Mutating a nanobody against a Maf-like protein

The target is a Maf-like protein from fabids, with the sequence: MSFQIILGSASMARRKILAEMGYEFTILTADIDEKSIRMDKPEELVMVLAEAKADAIISRLQSTSQPDEDAHATLLITADTVVVYEGIIREKPSSKEEAWNFIKGYSGGQAAVIGSVFVTNLKTGKRKGGCCRAEVYFHVIPEEIIDSLIEEGITLDVAGGLMLEHPLISPFVEAVVGTTDTVMGLPKEFTEKLIHEALQLP

The starting nanobody is: QVQLQESGGGLVQAGGSLRLSCAASAATFRLYDMGWYRQAPGKERAAAAAAGFGGWTWAADSVKGRFTISRDNAKNTVYLQMNSLKPEDTAVYYCAAGYDASDRPNYWGQGTQVTVSS

Structure prediction before any mutation:
Amino acid sequence: MSFQIILGSASMARRKILAEMGYEFTILTADIDEKSIRMDKPEELVMVLAEAKADAIISRLQSTSQPDEDAHATLLITADTVVVYEGIIREKPSSKEEAWNFIKGYSGGQAAVIGSVFVTNLKTGKRKGGCCRAEVYFHVIPEEIIDSLIEEGITLDVAGGLMLEHPLISPFVEAVVGTTDTVMGLPKEFTEKLIHEALQLP
Amino acid sequence: QVQLQESGGGLVQAGGSLRLSCAASAATFRLYDMGWYRQAPGKERAAAAAAGFGGWTWAADSVKGRFTISRDNAKNTVYLQMNSLKPEDTAVYYCAAGYDASDRPNYWGQGTQVTVSS
Repeated sequence: MSFQIILGSASMARRKILAEMGYEFTILTADIDEKSIRMDKPEELVMVLAEAKADAIISRLQSTSQPDEDAHATLLITADTVVVYEGIIREKPSSKEEAWNFIKGYSGGQAAVIGSVFVTNLKTGKRKGGCCRAEVYFHVIPEEIIDSLIEEGITLDVAGGLMLEHPLISPFVEAVVGTTDTVMGLPKEFTEKLIHEALQLP
Repeated sequence: QVQLQESGGGLVQAGGSLRLSCAASAATFRLYDMGWYRQAPGKERAAAAAAGFGGWTWAADSVKGRFTISRDNAKNTVYLQMNSLKPEDTAVYYCAAGYDASDRPNYWGQGTQVTVSS
């Protein structure tokens, strides 16, 4: 490749997806106060957060590295993902009871996943981005299964308590409208388009 | 609540090998994505290798072919086999665990020092 990629995410799912697309990359993240950034519209929230991550990572690079004198472009990819249920953004559950109620809501119903991706060309400063939506439909989930999930505690670490690949939940996924890579946090086709656009800008 | 404890660091000559271990609390280990990060002197912490709960692995270009991550779910342990070590691999190595689309791990270990002499 004639360019380098920095993935601005520690997410294993995003690493897997980007590798499946055939890219080599390094990982660099930076802290932002995600909870201090609040927007009513999910699409706006994920876009602001992904750009905030990009800005923080660029600031980190400027403070800790020598200028890149290579002729190659370096692309920074940042992303953010939220779960939306009945129009309400669902963040990590705050309690076992809230997690149980989130998952009960999905039973026999649906949740949406809205995710943003931005690609910043670090050589030119150009940034391209946008967001994608997927919907996950569920069979009825037996309350015994929900109880077992909550007892594990891992749902408290996950936005909306939504764990599509969890062995206890995956049998109850009825359908995904959109793509599973969007659900997992990095829309493949959209990201490919953004990479192409970032390389063609002046 | 995941507790992570690294071990296996130390001093080694260039070209040598080390195997790092990270023991995790038993309750949910197999459901987390596990990773190794390292922080070299004067540098920021960077991802080195990762192992997903579904068996997929990843390694940074700087260590690909030399470092191998593996996990043993029965022992709640993740390993980093580090071969052909170079002085630039000198760093504190941290075990990390997470699950979701979050850009950072939920849990970190205390770190273990690896020093590679020339």

All structures and outcomes here are computed, not measured, and real binding may differ.

The first round changes A to G at position 101, in the binder's CDR3, and performs about as well in silico as the starting design, our first reference. A101 has a backbone hydrogen bond to the target's R14, whereas glycine only grazes S11, A13 and M184. That bond seems dispensable. The reference stays.

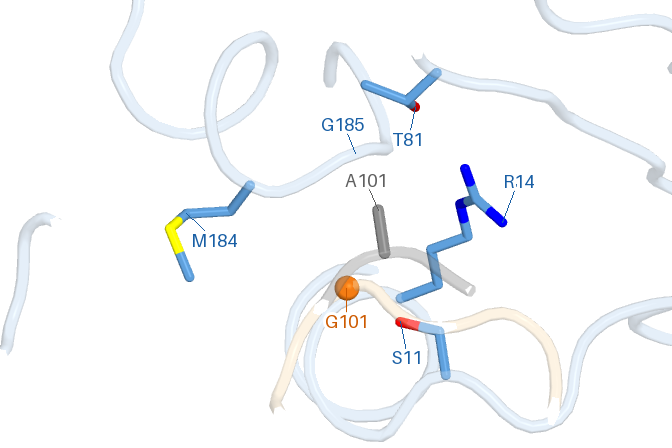
A to G at binder position 101 near target S11, R14 and M184, with the old side chain gray, the new one orange and target residues blue. Only one of the repeated predictions is pictured each time, with dashes for its possible hydrogen bonds; the text counts only contacts that most of the models share.

Round two, Y to F at position 99 in CDR3, underperforms. Y99 lies against the target's V158 and M163, but the variant cannot be placed reliably. Only a hydroxyl is removed, so polarity may matter here, though these contacts do not show why.

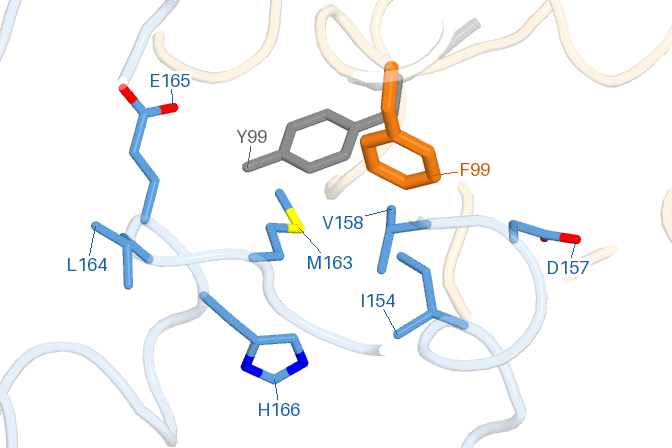
Y to F at position 99, with target V158, M163 and E165.

Round three combines L to R at position 31 with Y to W at position 32, both in CDR1, and the pair underperforms. Both original residues rest on the target's I154, with L31 also touching H166 and Y32 hydrogen bonding to D157. The variant's pose is uncertain, and either the added charge or the larger ring could be responsible.

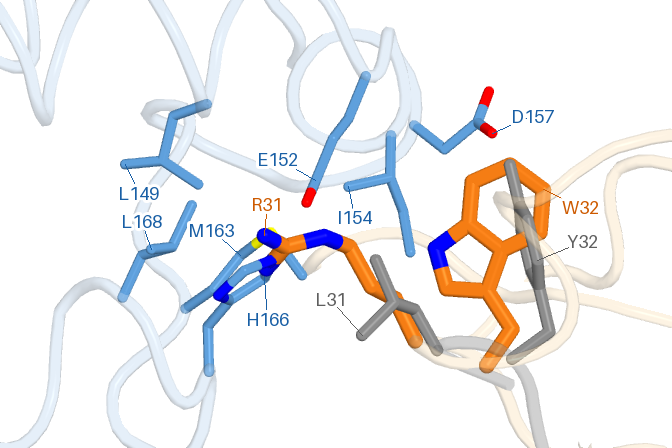
L to R at position 31 and Y to W at position 32, laid onto the reference pose, with target I154, D157 and H166.

With D to N at position 103 in CDR3, round four underperforms the reference. D103 forms salt bridges with the target's R14 and K53 and hydrogen bonds to S9. Asparagine keeps the shape but lacks the charge, which probably explains why no dependable pose emerges.

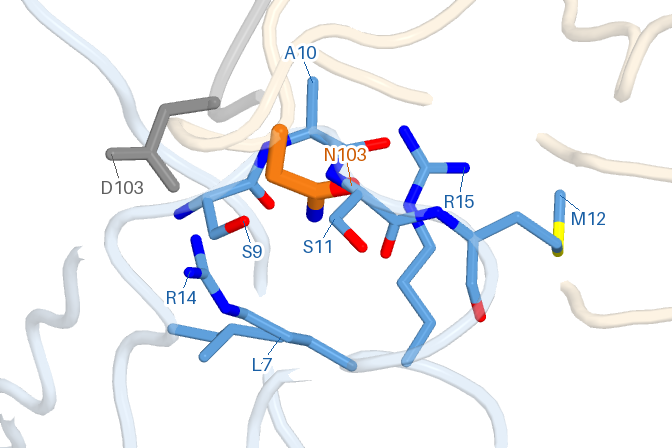
D to N at position 103, laid onto the reference pose, with target S9, A10 and R14.

Round five makes R to G at position 30 in CDR1 and Y to N at position 107 in CDR3, and underperforms. R30 only brushes the target's E152, while Y107 lies against D157 and hydrogen bonds to it. Losing the tyrosine is a plausible cause, but the mutations come together and the new pose is unreliable.

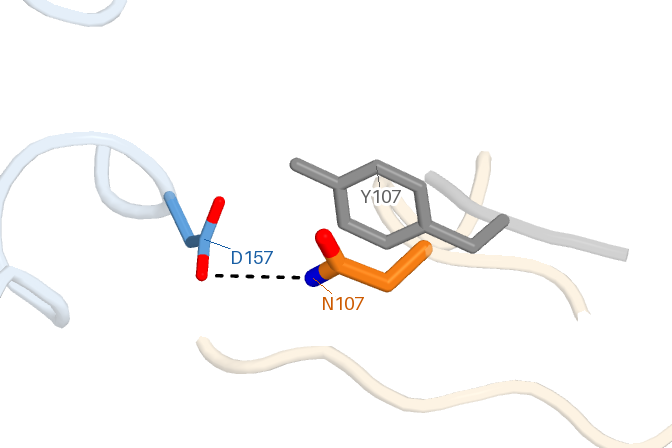
Y to N at position 107, with target D157.

In round six, A to T at position 101 outperforms the reference in silico. The backbone bond to the target's R14 gives way to packing against M184. Threonine's branched side chain likely fills space that alanine and glycine leave open. This design becomes the reference.

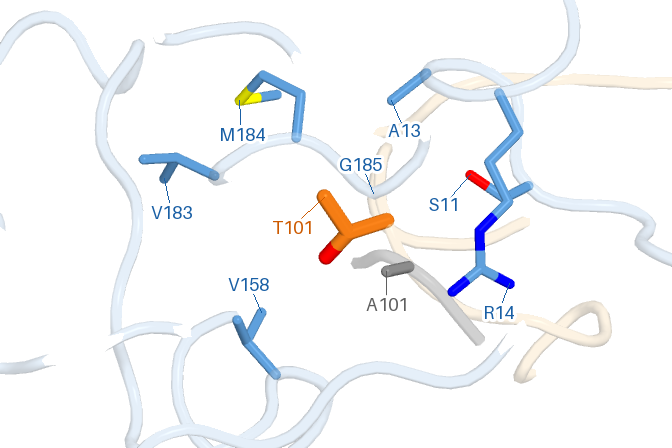
A to T at position 101, with target R14, V158 and M184.

Round seven pairs D to Y at position 100 with N to D at position 106, both in CDR3, and outperforms by a wide margin. D100 sits unfavorably near the target's acidic E165. Tyrosine removes that repulsion, keeps a backbone bond to S11, adds backbone bonds to M12 and A13, and extends the packing to M12, E165 and M184. D106 still touches D157, now a like charge, but gains a salt bridge to K92. Either mutation could drive the gain, and both enter the reference.

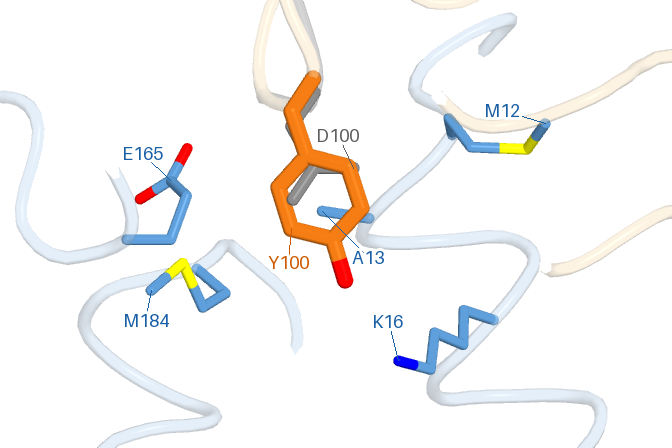
D to Y at position 100, with target M12, A13, E165 and M184.

Round eight, Y to F at position 99 with Y to D at position 100, underperforms heavily. F99 still packs on the target's I154, V158 and M163, but cannot make the hydrogen bond to E165 that Y99 has in this reference. D100 keeps only the backbone bond to S11. The loss of the ring's packing and of the hydroxyl at 99 may both contribute.

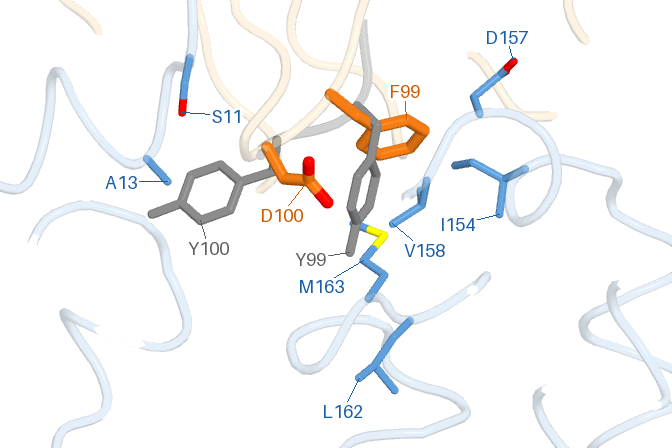
Y to F at position 99 and Y to D at position 100, with target S11, A13, V158 and M163.

Round nine tries Y to I at position 100 and R to Y at position 104, also in CDR3. It underperforms. Isoleucine preserves the backbone bonds and most of the packing but misses the target's E165. Position 104 trades a salt bridge with the target's D31 for packing on T29 and a hydrogen bond to the A30 backbone. The two effects cannot be separated.

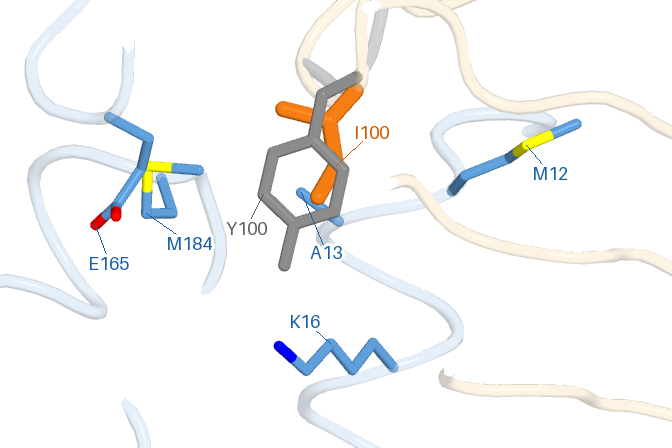
Y to I at position 100, with target M12, A13, E165 and M184.

Y to T at position 99 and R to L at position 104 make up round ten, which outperforms the reference. T99 gives up the target's M163 and E165, stays on I154 and V158, and hydrogen bonds to the D157 backbone. L104 exchanges the D31 salt bridge for packing on T29. Meanwhile the binder's F53 gains contact with M163, and Y100 swaps its backbone bonds to M12 and A13 for a bond to the L162 backbone. Neither mutation is isolated, but a hydroxyl at 99, which phenylalanine lacks, may matter more than a ring. Both are carried forward.

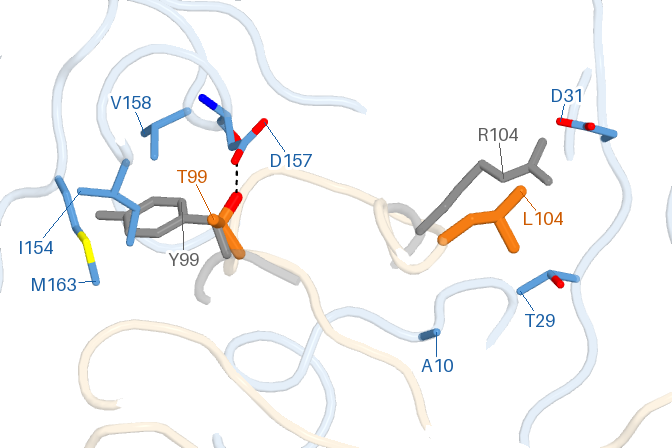
Y to T at position 99 and R to L at position 104, with target T29, D31, D157 and V158.

In round eleven, L to S at position 104 outperforms in silico. Serine leaves the target's T29 and only skims A10, so its own contacts do not explain the gain. Elsewhere, Y100 bonds to the target's L164 backbone and D103 to the S11 backbone, while the binder's A50 and W56 lose some packing. A small residue may let CDR3 settle better. This is the new reference.

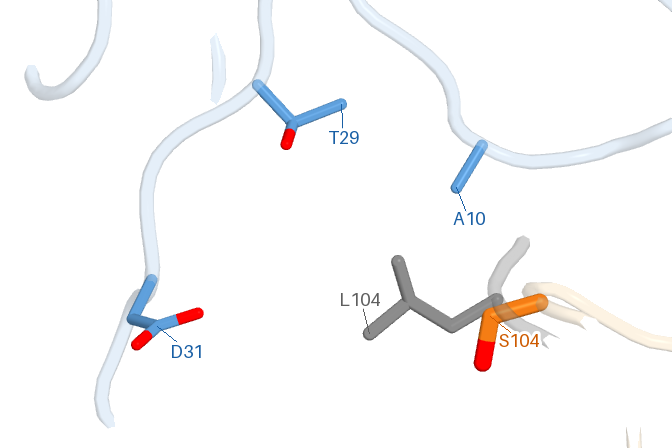
L to S at position 104, with target A10, T29 and D31.

Round twelve changes Y to R at position 32 and underperforms. Arginine still touches the target's I154 and forms a salt bridge with D157, but the ring's packing on D157 is gone, as is that of the binder's T99. A complementary charge apparently does not make up for tyrosine's fit.

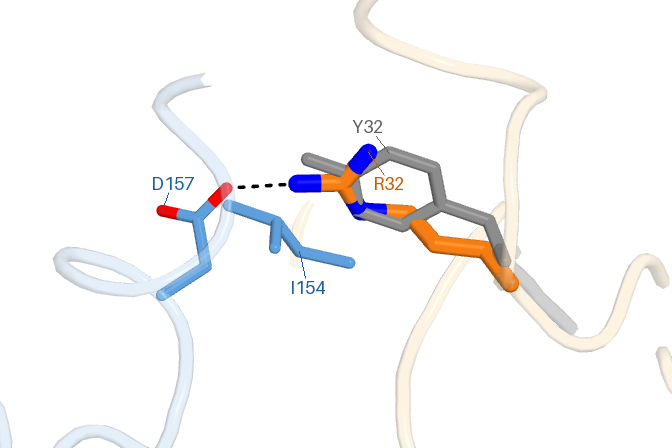
Y to R at position 32, with target I154 and D157.

L to I at position 31, in round thirteen, underperforms. Both isomers contact the target's I154, M163 and H166, but the binder's F53 loses M163. Branching closer to the backbone may disturb the packing around that methionine.

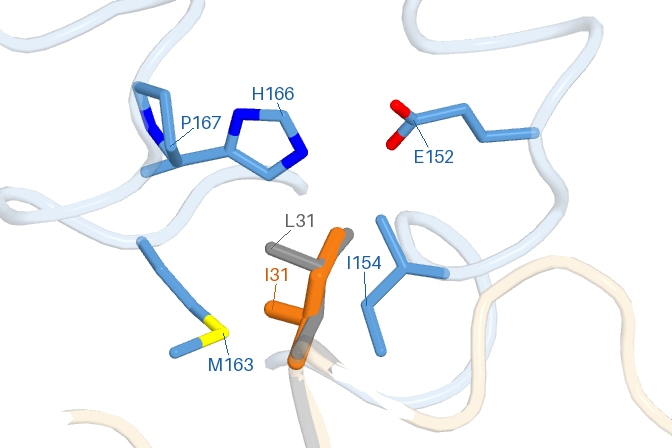
L to I at position 31, with target I154, M163 and H166.

Round fourteen combines F to L at position 53 in CDR2 with S to G at position 102 in CDR3, and underperforms by a large margin. F53 rests on the target's M163 and E165, which leucine hardly reaches. Glycine loses serine's hydrogen bond to K92. Either loss could matter, and gains elsewhere, including a salt bridge from D103 to the target's K53, do not compensate.

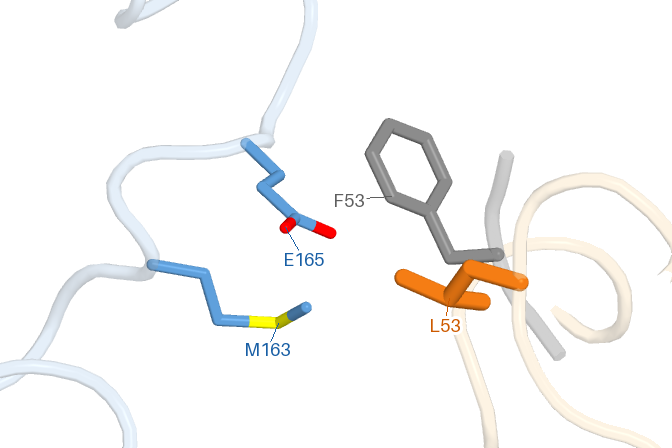
F to L at position 53, with target M163 and E165.

In round fifteen, D to G at position 106 greatly underperforms. Glycine makes no lasting contact with the target, so both the salt bridge to K92 and the repulsion from D157 disappear. The salt bridge seems worth more than the repulsion costs, although glycine may also loosen the loop.

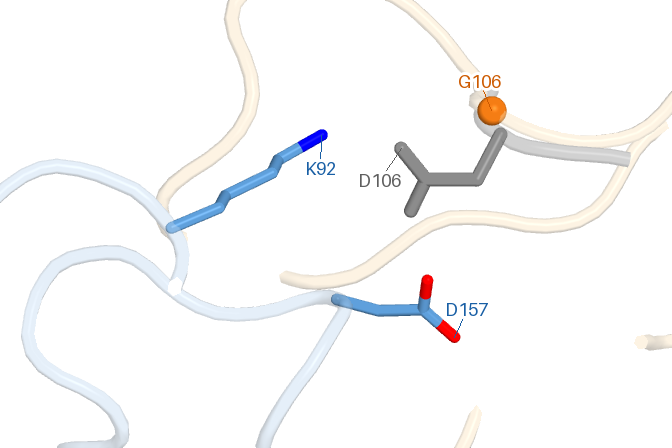
D to G at position 106, with target K92 and D157.

Round sixteen makes Y to K at position 32 and Y to M at position 100, and underperforms heavily. Like arginine, K32 forms a salt bridge with the target's D157 but loses the packing there. M100 keeps M184 and lies along S11, M12 and A13, giving up M163 and the bond to the L164 backbone. The binder's T99 and T101 also lose their bonds to the target's backbone, suggesting that the loop shifts. The blame cannot be divided.

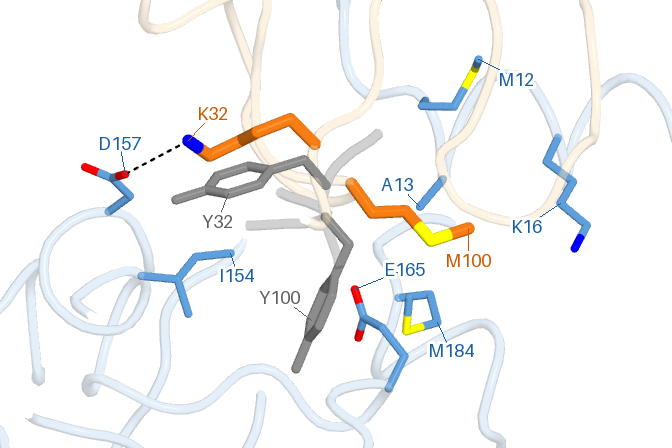
Y to K at position 32 and Y to M at position 100, with target M12, I154, D157 and M184.

The best design is the one from round eleven, carrying T99, Y100, T101, S104 and D106. It far outperforms the start in silico, and its interface is predicted with confidence.

Its sequence is: QVQLQESGGGLVQAGGSLRLSCAASAATFRLYDMGWYRQAPGKERAAAAAAGFGGWTWAADSVKGRFTISRDNAKNTVYLQMNSLKPEDTAVYYCAAGTYTSDSPDYWGQGTQVTVSS

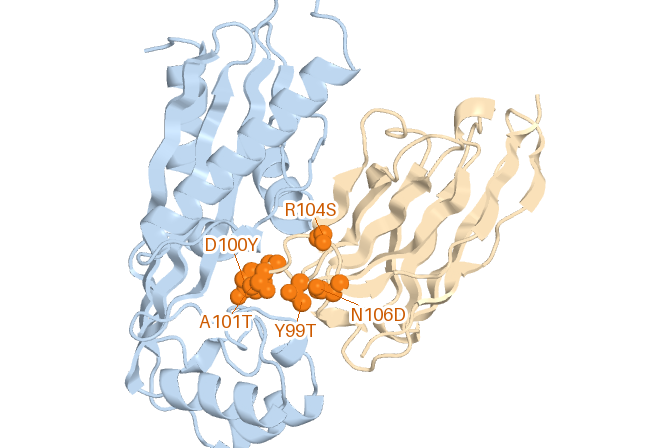
The final complex, with the target pale blue, the binder pale orange and the side chains that differ from the start as orange spheres.

The predictions favor a binder that covers the target's hydrophobic I154, V158, M163 and M184 while hydrogen bonding to the nearby backbone. That means leucine at binder position 31, tyrosine at 32, threonine at 101 and, judging from paired mutations, threonine at 99, tyrosine at 100 and phenylalanine at 53. They also favor aspartates at 103 and 106 facing the target's R14 and K92, and a small serine over leucine at 104. The binder's S102 and Y107 supply hydrogen bonds to K92 and D157, though neither is tested alone. W56 and W58 pack on the target's M12, R15, K16 and I27, but are never varied.

The predictions disfavor removing the charge at binder position 103 or 106, and placing an acid at 100 near the target's E165. They also argue against phenylalanine at 99, isoleucine at 31, and a basic residue in place of Y32, even though it can pair with the target's D157.